# A helical minibinder against a cyclophilin-like protein

The target is a cyclophilin-like domain-containing protein from Bacteroidota, or possibly one domain of it: MSQDPQKATEVILKVGEKKFKAKFNNSTTAKDVLSKLPYTVNLDQYEFDYCGIIPAPLAFDEADKHNGWTNGDICLADNYFTILYAGEEQSASHTGLIKIGEVEDKNQLSEIKNLGSNIRLTVSSSI

The starting design is a minibinder of 86 residues: MSEELKKLLKALKLFADYAFRRIERKGKEMSKISEEDRKSLVEAKSPEEFFERLLKIYEKVGFSEEEAQHVFEAIVDAAEQKLASQ

Folding the sequences together gives this model.
């Protein structure tokens, strides 16, 4: 799995009163989301991620698609925004992922997993 | 029906496929979903009828009304964001 050199932009993941730092990379998709902040998406909880439909297509490069994830990754998968909090050991068979960022503090992934069955995520500027 | 509701209905229909992909992703039995079920959402004549049809489909595969309401709200939010960006 290849990864572009990281030129990260700090963002805040907001769910209710809870806030988590994340960093977005310089992919075409990450830049598109950053141009739309504050960016809101409704996510359902699954075994390994929070995942939900994006309201409009996001720009992407086919060359950025890869298989698998590391826990903490934030990805575009088809028309879905996803935060992958678990399952990296089993992830290699999952295809077509575009990494757009990652949760900055991986110790927060257990807290993120416990946010609830359905969440409304807002990605906002750190400034 | 008002022009705003017509626009909303049209936008809701753009997200009908999401409702079905969610059924599959939640591990429900997709064989219970017929071709008529798939058409029924896009043939709805109002946002209220869209929800009523979504609820019937979701209950068929074992979702509660509460879960169907949540999915409808997610679709409405997506549709409204799409309309606001135009």
């Amino acid at each position: 799995m290849s990864q572009d050199p990281q030129k990260a932009t700090e963002v805040i993941l907001k769910v209710g009163e809870k806030k988590f730092k994340a960093k977005f990379n310089n992919s075409t998709t990450a830049k598109d989301v950053l141009s739309k902040l504050p960016y809101t998406v409704n996510l359902d909880q699954y075994e390994f991620d929070y995942c939900g439909i994006i309201p409009a297509p996001l720009a992407f490069d086919e060359a950025d698609k890869h298989n698998g994830w590391t826990n903490g990754d934030i990805c575009l998968a088809d028309n879905y925004f996803t935060i992958l909090y678990a399952g990296e050991e089993q992830s290699a068979s999952h295809t077509g992922l575009i990494k757009i960022g990652e949760v900055e503090d991986k110790n927060q992934l257990s807290e993120i997993k416990n946010l609830g069955s359905n969440i409304r995520l807002t990605v906002s500027s750190s400034i | 029906m008002s022009e705003e509701l017509k626009k909303l209905l049209k936008a809701l229909k753009l997200f009908a496929d999401y409702a079905f992909r969610r059924i599959e992703r939640k591990g429900k039995e997709m064989s219970k979903i017929s071709e008529e079920d798939r058409k029924s959402l896009v043939e709805a004549k109002s946002p209220e009828e869209f929800f009523e049809r979504l609820l019937k489909i979701y209950e068929k595969v074992g979702f509660s009304e509460e879960e169907a309401q949540h999915v409808f709200e997610a679709i409405v939010d997506a549709a409204e964001q799409k309309l606001a960006s135009q």

The site lies mostly on the target's strands and extends into a loop. Target Ile53 and Pro55 offer nonpolar surface, Tyr46 and Tyr80 aromatic rings, and Asp44 and Asp49 negative charge. The starting binder meets these mainly through helix 1, while helix 4 lies against target Asn42, Pro55, Asn118 and Arg120.

All structures and effects described here are computed predictions, not measurements. Each substitution is made in the best design so far and judged against it.

## Lys26 to Tyr

Binder Lys26 is changed to Tyr, and predicted binding declines sharply. In helix 1, the lysine lies against target Tyr46 and donates a hydrogen bond to the backbone of target Gln45. The variant cannot be placed reliably on the target. A rigid ring may be unable to reproduce what the flexible chain and its amine do together.

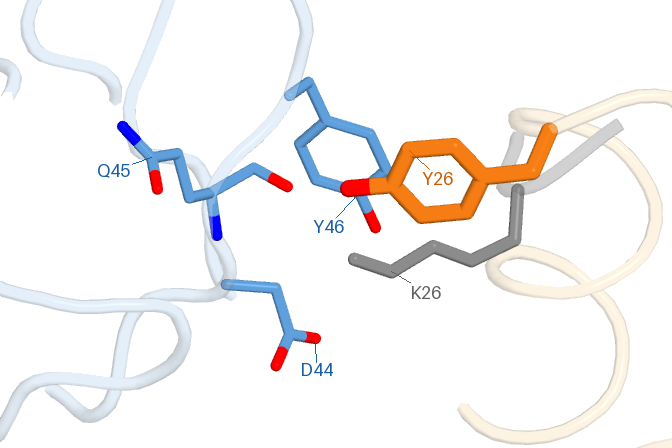
Lys26 to Tyr, overlaid on the earlier pose, with the old side chain gray, the new one orange, and target Asp44, Gln45 and Tyr46 blue. Dashes in these pictures mark polar contacts in a single prediction; only those that persist from model to model count as bonds in the text.

## Gln81 to Arg

Compared with the starting design, the Gln81 to Arg variant ranks far lower for predicted binding. The glutamine, in helix 4, rests on target Pro55, whereas the arginine design has no dependable bound structure. A longer, positively charged side chain may be unwelcome so near target Arg120.

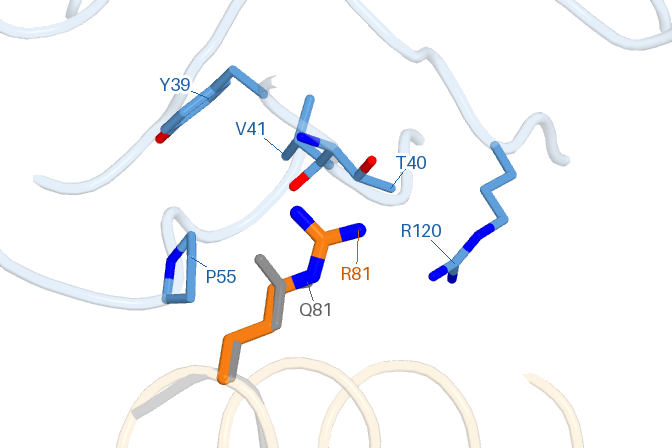
Gln81 to Arg, overlaid on the earlier pose, with target Thr40, Pro55 and Arg120.

## Tyr18 to Met

If Tyr18 to Met is introduced into helix 1, binding is expected to weaken greatly. The tyrosine lies against target Ile53 and Tyr80 and hydrogen-bonds to target Asp44. Methionine keeps nonpolar bulk but has neither ring nor hydroxyl, which may be why the binder's placement becomes uncertain.

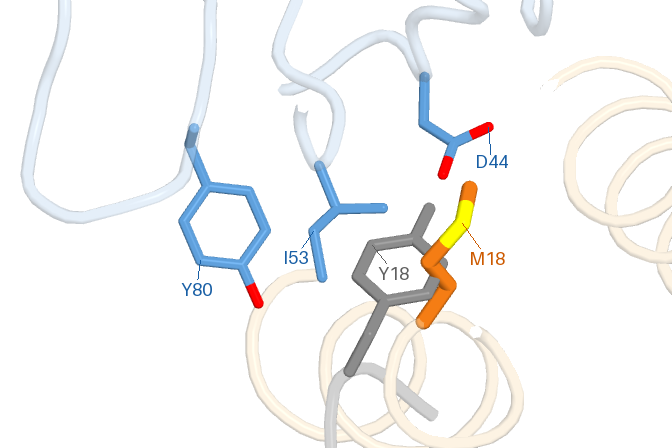
Tyr18 to Met, with target Asp44, Ile53 and Tyr80.

## Gln81 to Lys

Changing binder Gln81 to Lys brings a large predicted decline in binding. The glutamine's contact with target Pro55 gives way to a poorly defined complex. Lysine and arginine are both long and positive, so their shared outcome does not separate the effect of length from that of charge.

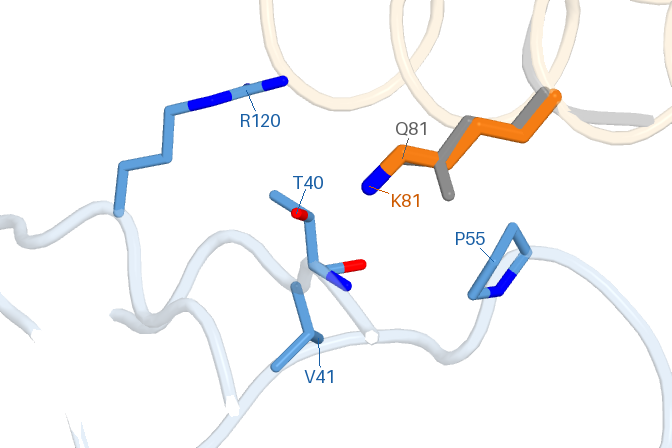
Gln81 to Lys, overlaid on the earlier pose, with target Thr40, Val41, Pro55 and Arg120.

## Lys82 to Leu

Against the starting design, the Lys82 to Leu variant ranks lower for computed binding. This helix 4 lysine only grazes target Pro55, and the leucine design yields no trustworthy bound arrangement. So marginal a contact does not explain the loss.

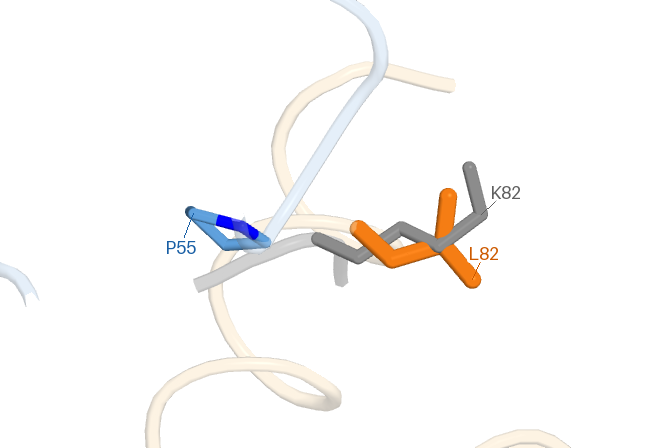
Lys82 to Leu, with target Pro55.

## Arg21 to Phe

With Arg21 to Phe in helix 1, binding is predicted to improve. The arginine forms a salt bridge with target Asp78 and meets target Tyr80 through both packing and a hydrogen bond. Phenylalanine gives up the polar links and sits against target Cys51 and Tyr80, while binder Tyr18 gains a hydrogen bond to target Tyr46.

The likely reason is that this patch suits a nonpolar ring, which costs less to remove from water than a charged group. Phe21 is carried forward.

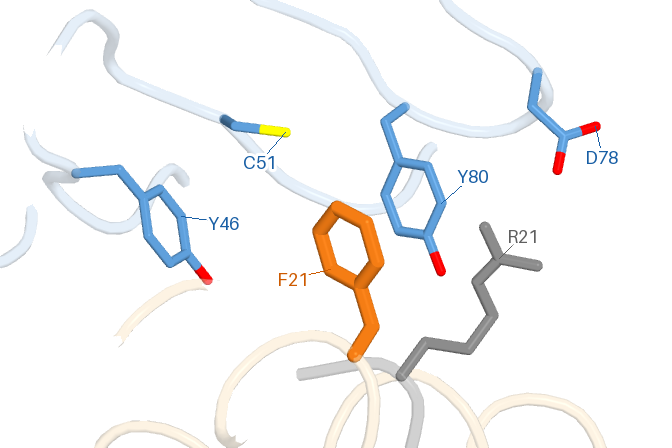
Arg21 to Phe, with target Tyr46, Cys51, Asp78 and Tyr80.

## Tyr18 to Gln

In the Phe21 design, Tyr18 is changed to Gln, and modelled binding falls steeply. The tyrosine here hydrogen-bonds to target Asp44, Tyr46 and the Cys51 backbone, and fits against target Asp44, Gly52, Ile53 and Tyr80. With glutamine, no clear binding mode emerges. Its amide can form hydrogen bonds but probably cannot replace the ring's reach and broad surface.

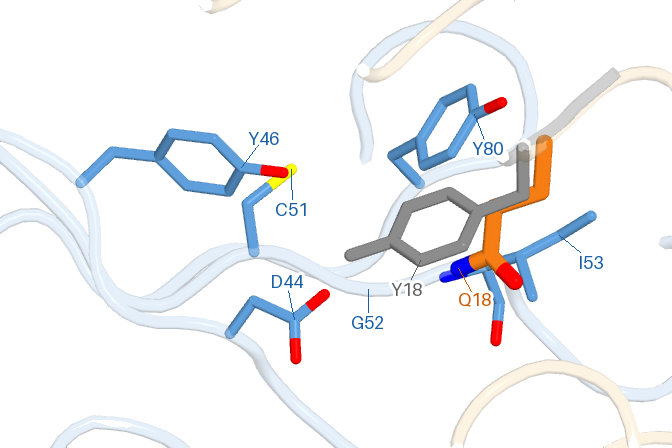
Tyr18 to Gln, with target Asp44, Tyr46, Cys51, Gly52, Ile53 and Tyr80.

## Tyr18 to Gly

The Tyr18 to Gly variant ranks far below the best design so far in predicted binding. Glycine removes the side chain that spans target Asp44, Ile53 and Tyr80, and the binder's position is left in doubt. Its backbone flexibility may also destabilize helix 1.

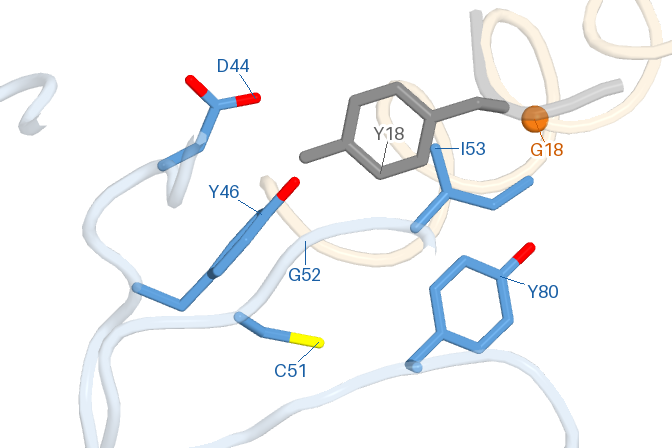
Tyr18 to Gly, overlaid on the earlier pose, with target Asp44, Tyr46, Ile53 and Tyr80.

## Ala78 to Met

If Ala78 to Met is introduced into helix 4, binding is expected to be much weaker. The alanine's methyl group touches target Pro55, while the methionine design settles into no reliable complex. The helix may pass too close to the target here to accommodate a long side chain.

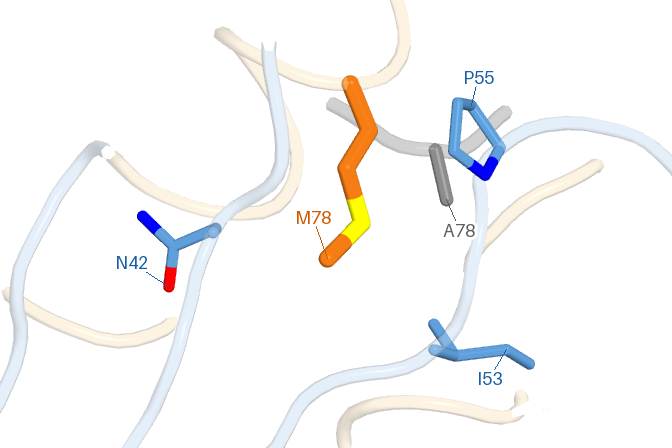
Ala78 to Met, with target Asn42, Ile53 and Pro55.

## Asp77 to Tyr

Binder Asp77 is changed to Tyr, with essentially no change in predicted binding. The aspartate, in helix 4, touches and hydrogen-bonds to target Asn42 and forms a salt bridge with target Arg120. Tyrosine instead lies across target Thr40, Asn42 and Arg120, and binder Gln81 loses a hydrogen bond to the backbone of target Thr40. Added packing appears to offset the lost polar contacts. Asp77 is kept.

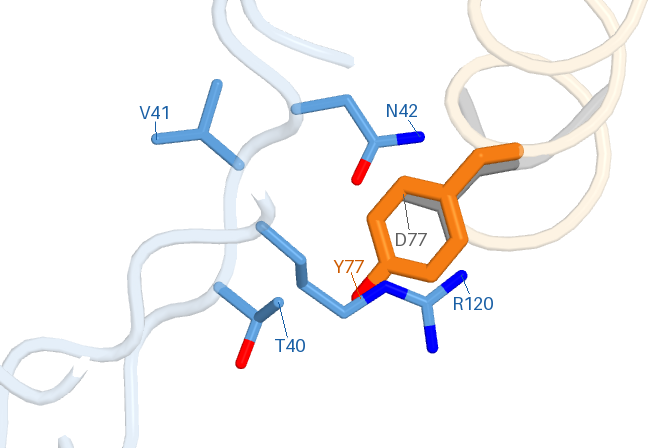
Asp77 to Tyr, with target Thr40, Val41, Asn42 and Arg120.

## Tyr18 to Leu

Set beside the best design so far, the Tyr18 to Leu variant ranks far lower for modelled binding. Leucine cannot supply the tyrosine's hydrogen bonds to target Asp44, Tyr46 and Cys51, and its own contacts cannot be assigned with confidence. Hydrophobicity alone seems insufficient here.

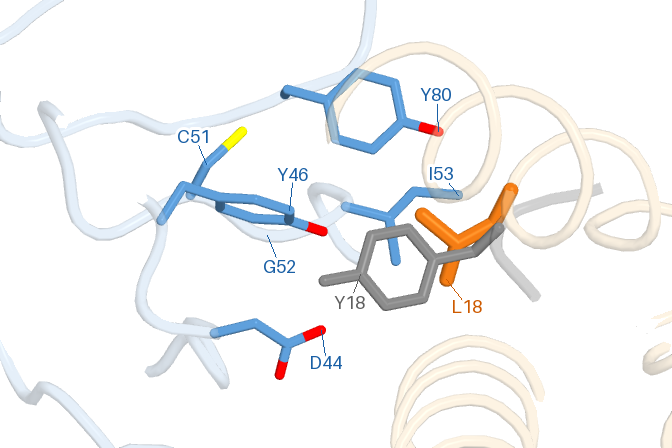
Tyr18 to Leu, with target Asp44, Tyr46, Cys51, Ile53 and Tyr80.

## Tyr18 to Lys

With Tyr18 to Lys in the binder, binding is predicted to weaken greatly. Lysine could in principle pair with target Asp44, as the tyrosine's hydroxyl does, but no convincing complex results. Complementary charge is apparently no substitute for a ring that packs while holding a polar group in place.

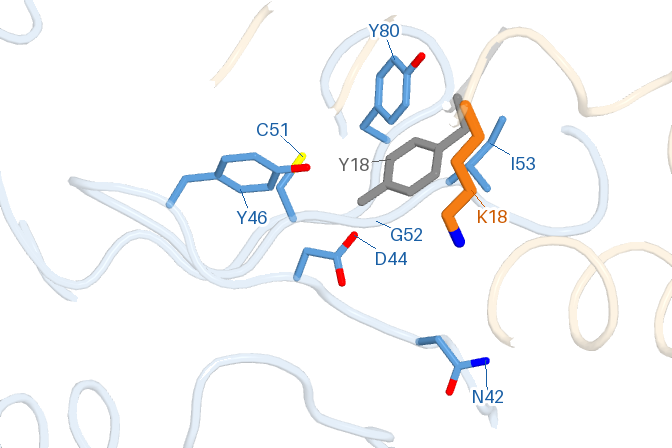
Tyr18 to Lys, overlaid on the earlier pose, with target Asn42, Asp44, Tyr46, Ile53 and Tyr80.

## Phe15 to Ile

Changing binder Phe15 to Ile produces a large decline in computed binding. The helix 1 phenylalanine covers target Ile53 and Pro55, and without it the bound orientation is uncertain. Both residues are hydrophobic, so shape is the likelier cause: isoleucine is shorter, branches near the backbone and has no flat face.

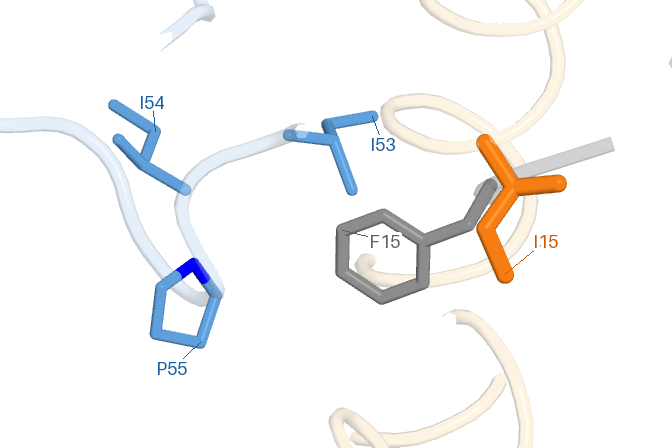
Phe15 to Ile, with target Ile53, Ile54 and Pro55.

## Lys82 to Leu alongside Phe21

Compared with the best design so far, which contains Phe21, the Lys82 to Leu variant ranks higher for predicted binding. The lysine only brushes target Pro55, and leucine makes similarly light contact with target Pro55 and Ala56.

The same substitution is unfavorable in the starting design, which has Arg21. These faint contacts do not explain the reversal, but it shows that a predicted effect can depend on the rest of the sequence. Leu82 is carried forward with Phe21.

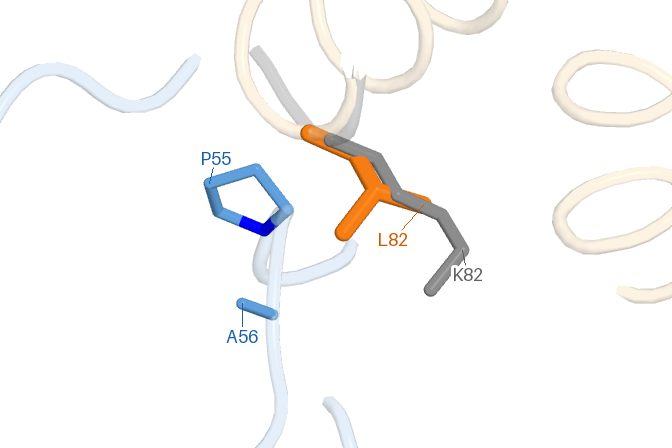
Lys82 to Leu, with target Pro55 and Ala56.

## Ala78 to Leu

If Ala78 to Leu is introduced into the binder, binding is expected to drop sharply. Leucine keeps the alanine's contact with target Pro55 and also reaches target Ile53. However, binder Tyr18 loses its hydrogen bond to target Tyr46, and binder Asp77 no longer packs against target Asn42. As with methionine, extra bulk may keep the binder from seating closely, at a cost greater than any local gain.

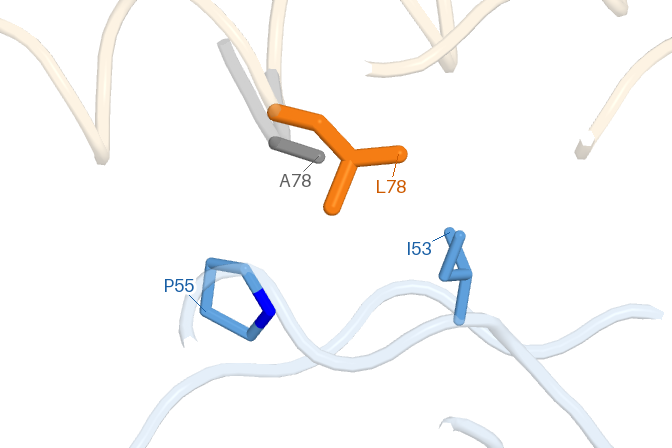
Ala78 to Leu, with target Ile53 and Pro55.

## Ala74 to Gln

Binder Ala74 is changed to Gln, and predicted binding improves greatly. In the best design so far, this helix 4 alanine scarcely reaches target Asn42. Glutamine extends to form a hydrogen bond with target Asn118, a natural pairing because each amide can both donate and accept.

Elsewhere, binder Arg22 gains a hydrogen bond to target Tyr46, and binder Ala78 and Leu82 settle against target Ile53 and Ala56, respectively. Binder Lys26 loses its hydrogen bond to the target Gln45 backbone, and binder Asp77 its packing against target Asn42. The benefit may therefore reflect an adjusted overall fit as well as the new bond. Gln74 is carried forward.

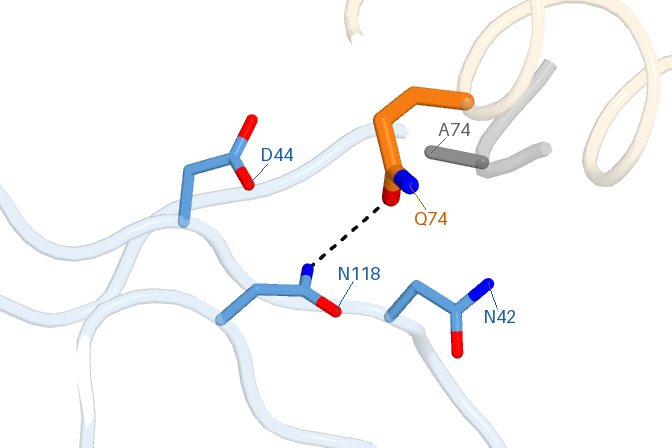
Ala74 to Gln, with target Asn42, Asp44 and Asn118.

## Leu5 to Glu

The Leu5 to Glu variant ranks about level with the best design so far for predicted binding. Neither side chain makes lasting contact with the target from this part of helix 1, which probably explains the tolerance of such different chemistry. Leu5 is retained.

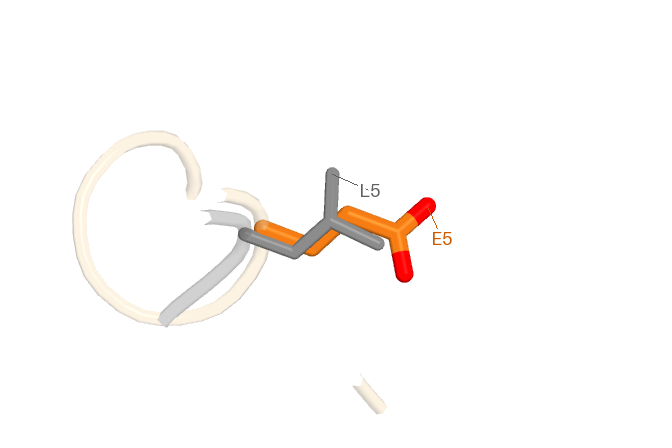
Leu5 to Glu, with no target residue near enough to be drawn.

## Glu29 to Asp

With Glu29 to Asp in a binder loop, binding is expected to stay about the same. Neither acidic side chain engages the target consistently. Binder Lys26 regains its hydrogen bond to the target Gln45 backbone without evident benefit, and the substitution is not kept.

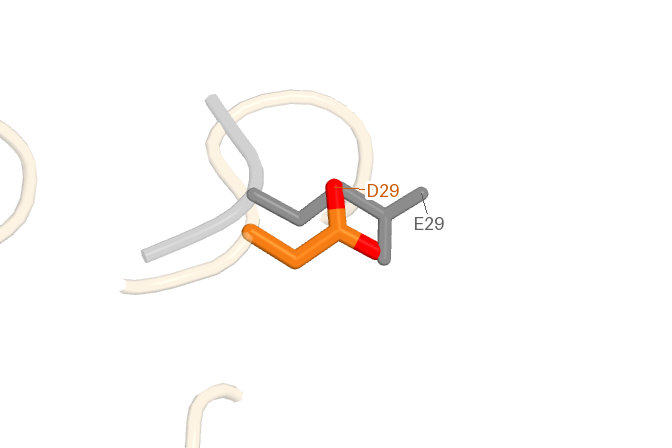
Glu29 to Asp, with no target residue close enough to appear.

## The resulting design

The best design overall combines Arg21 to Phe, Ala74 to Gln and Lys82 to Leu: MSEELKKLLKALKLFADYAFFRIERKGKEMSKISEEDRKSLVEAKSPEEFFERLLKIYEKVGFSEEEAQHVFEQIVDAAEQLLASQ

It ranks far above the starting design for predicted binding, and its interface is modelled with confidence.

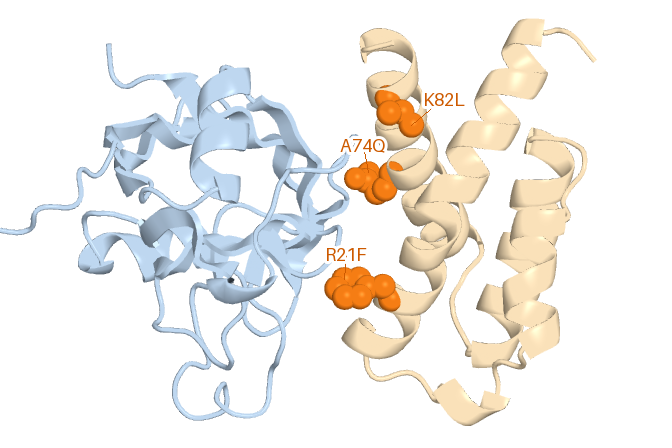
The final complex, with the target pale blue, the binder pale orange, and the substituted side chains Phe21, Gln74 and Leu82 as orange spheres.

## What this target wants from a binder

On helix 1, the predictions favor a group of aromatic residues. Binder Phe15 covers target Ile53 and Pro55, and binder Phe21 meets target Cys51 and Tyr80. Between them, binder Tyr18 combines ring packing with hydrogen bonds to target Asp44 and Tyr46. Long, positive side chains follow: binder Arg22 and Arg25 pair with target Asp44 and Asp49, and both join binder Lys26 against target Tyr46. The case for these arginines rests on modelled contacts alone, since neither is varied.

On helix 4, the predictions favor a glutamine at 74 that reaches target Asn118, a small residue at 78, and a neutral glutamine at 81 beside target Pro55. Binder His70, also untested, contacts target Asp44 and Asn118. Position 77 accepts either aspartate's polar bonds or tyrosine's packing, while leucine at 82 helps in the presence of Phe21 and hurts with Arg21.

The predictions argue against replacing the rings at binder positions 15 and 18 with nonaromatic side chains, putting tyrosine at 26, adding bulk at 78, or placing a long, positive residue at 81.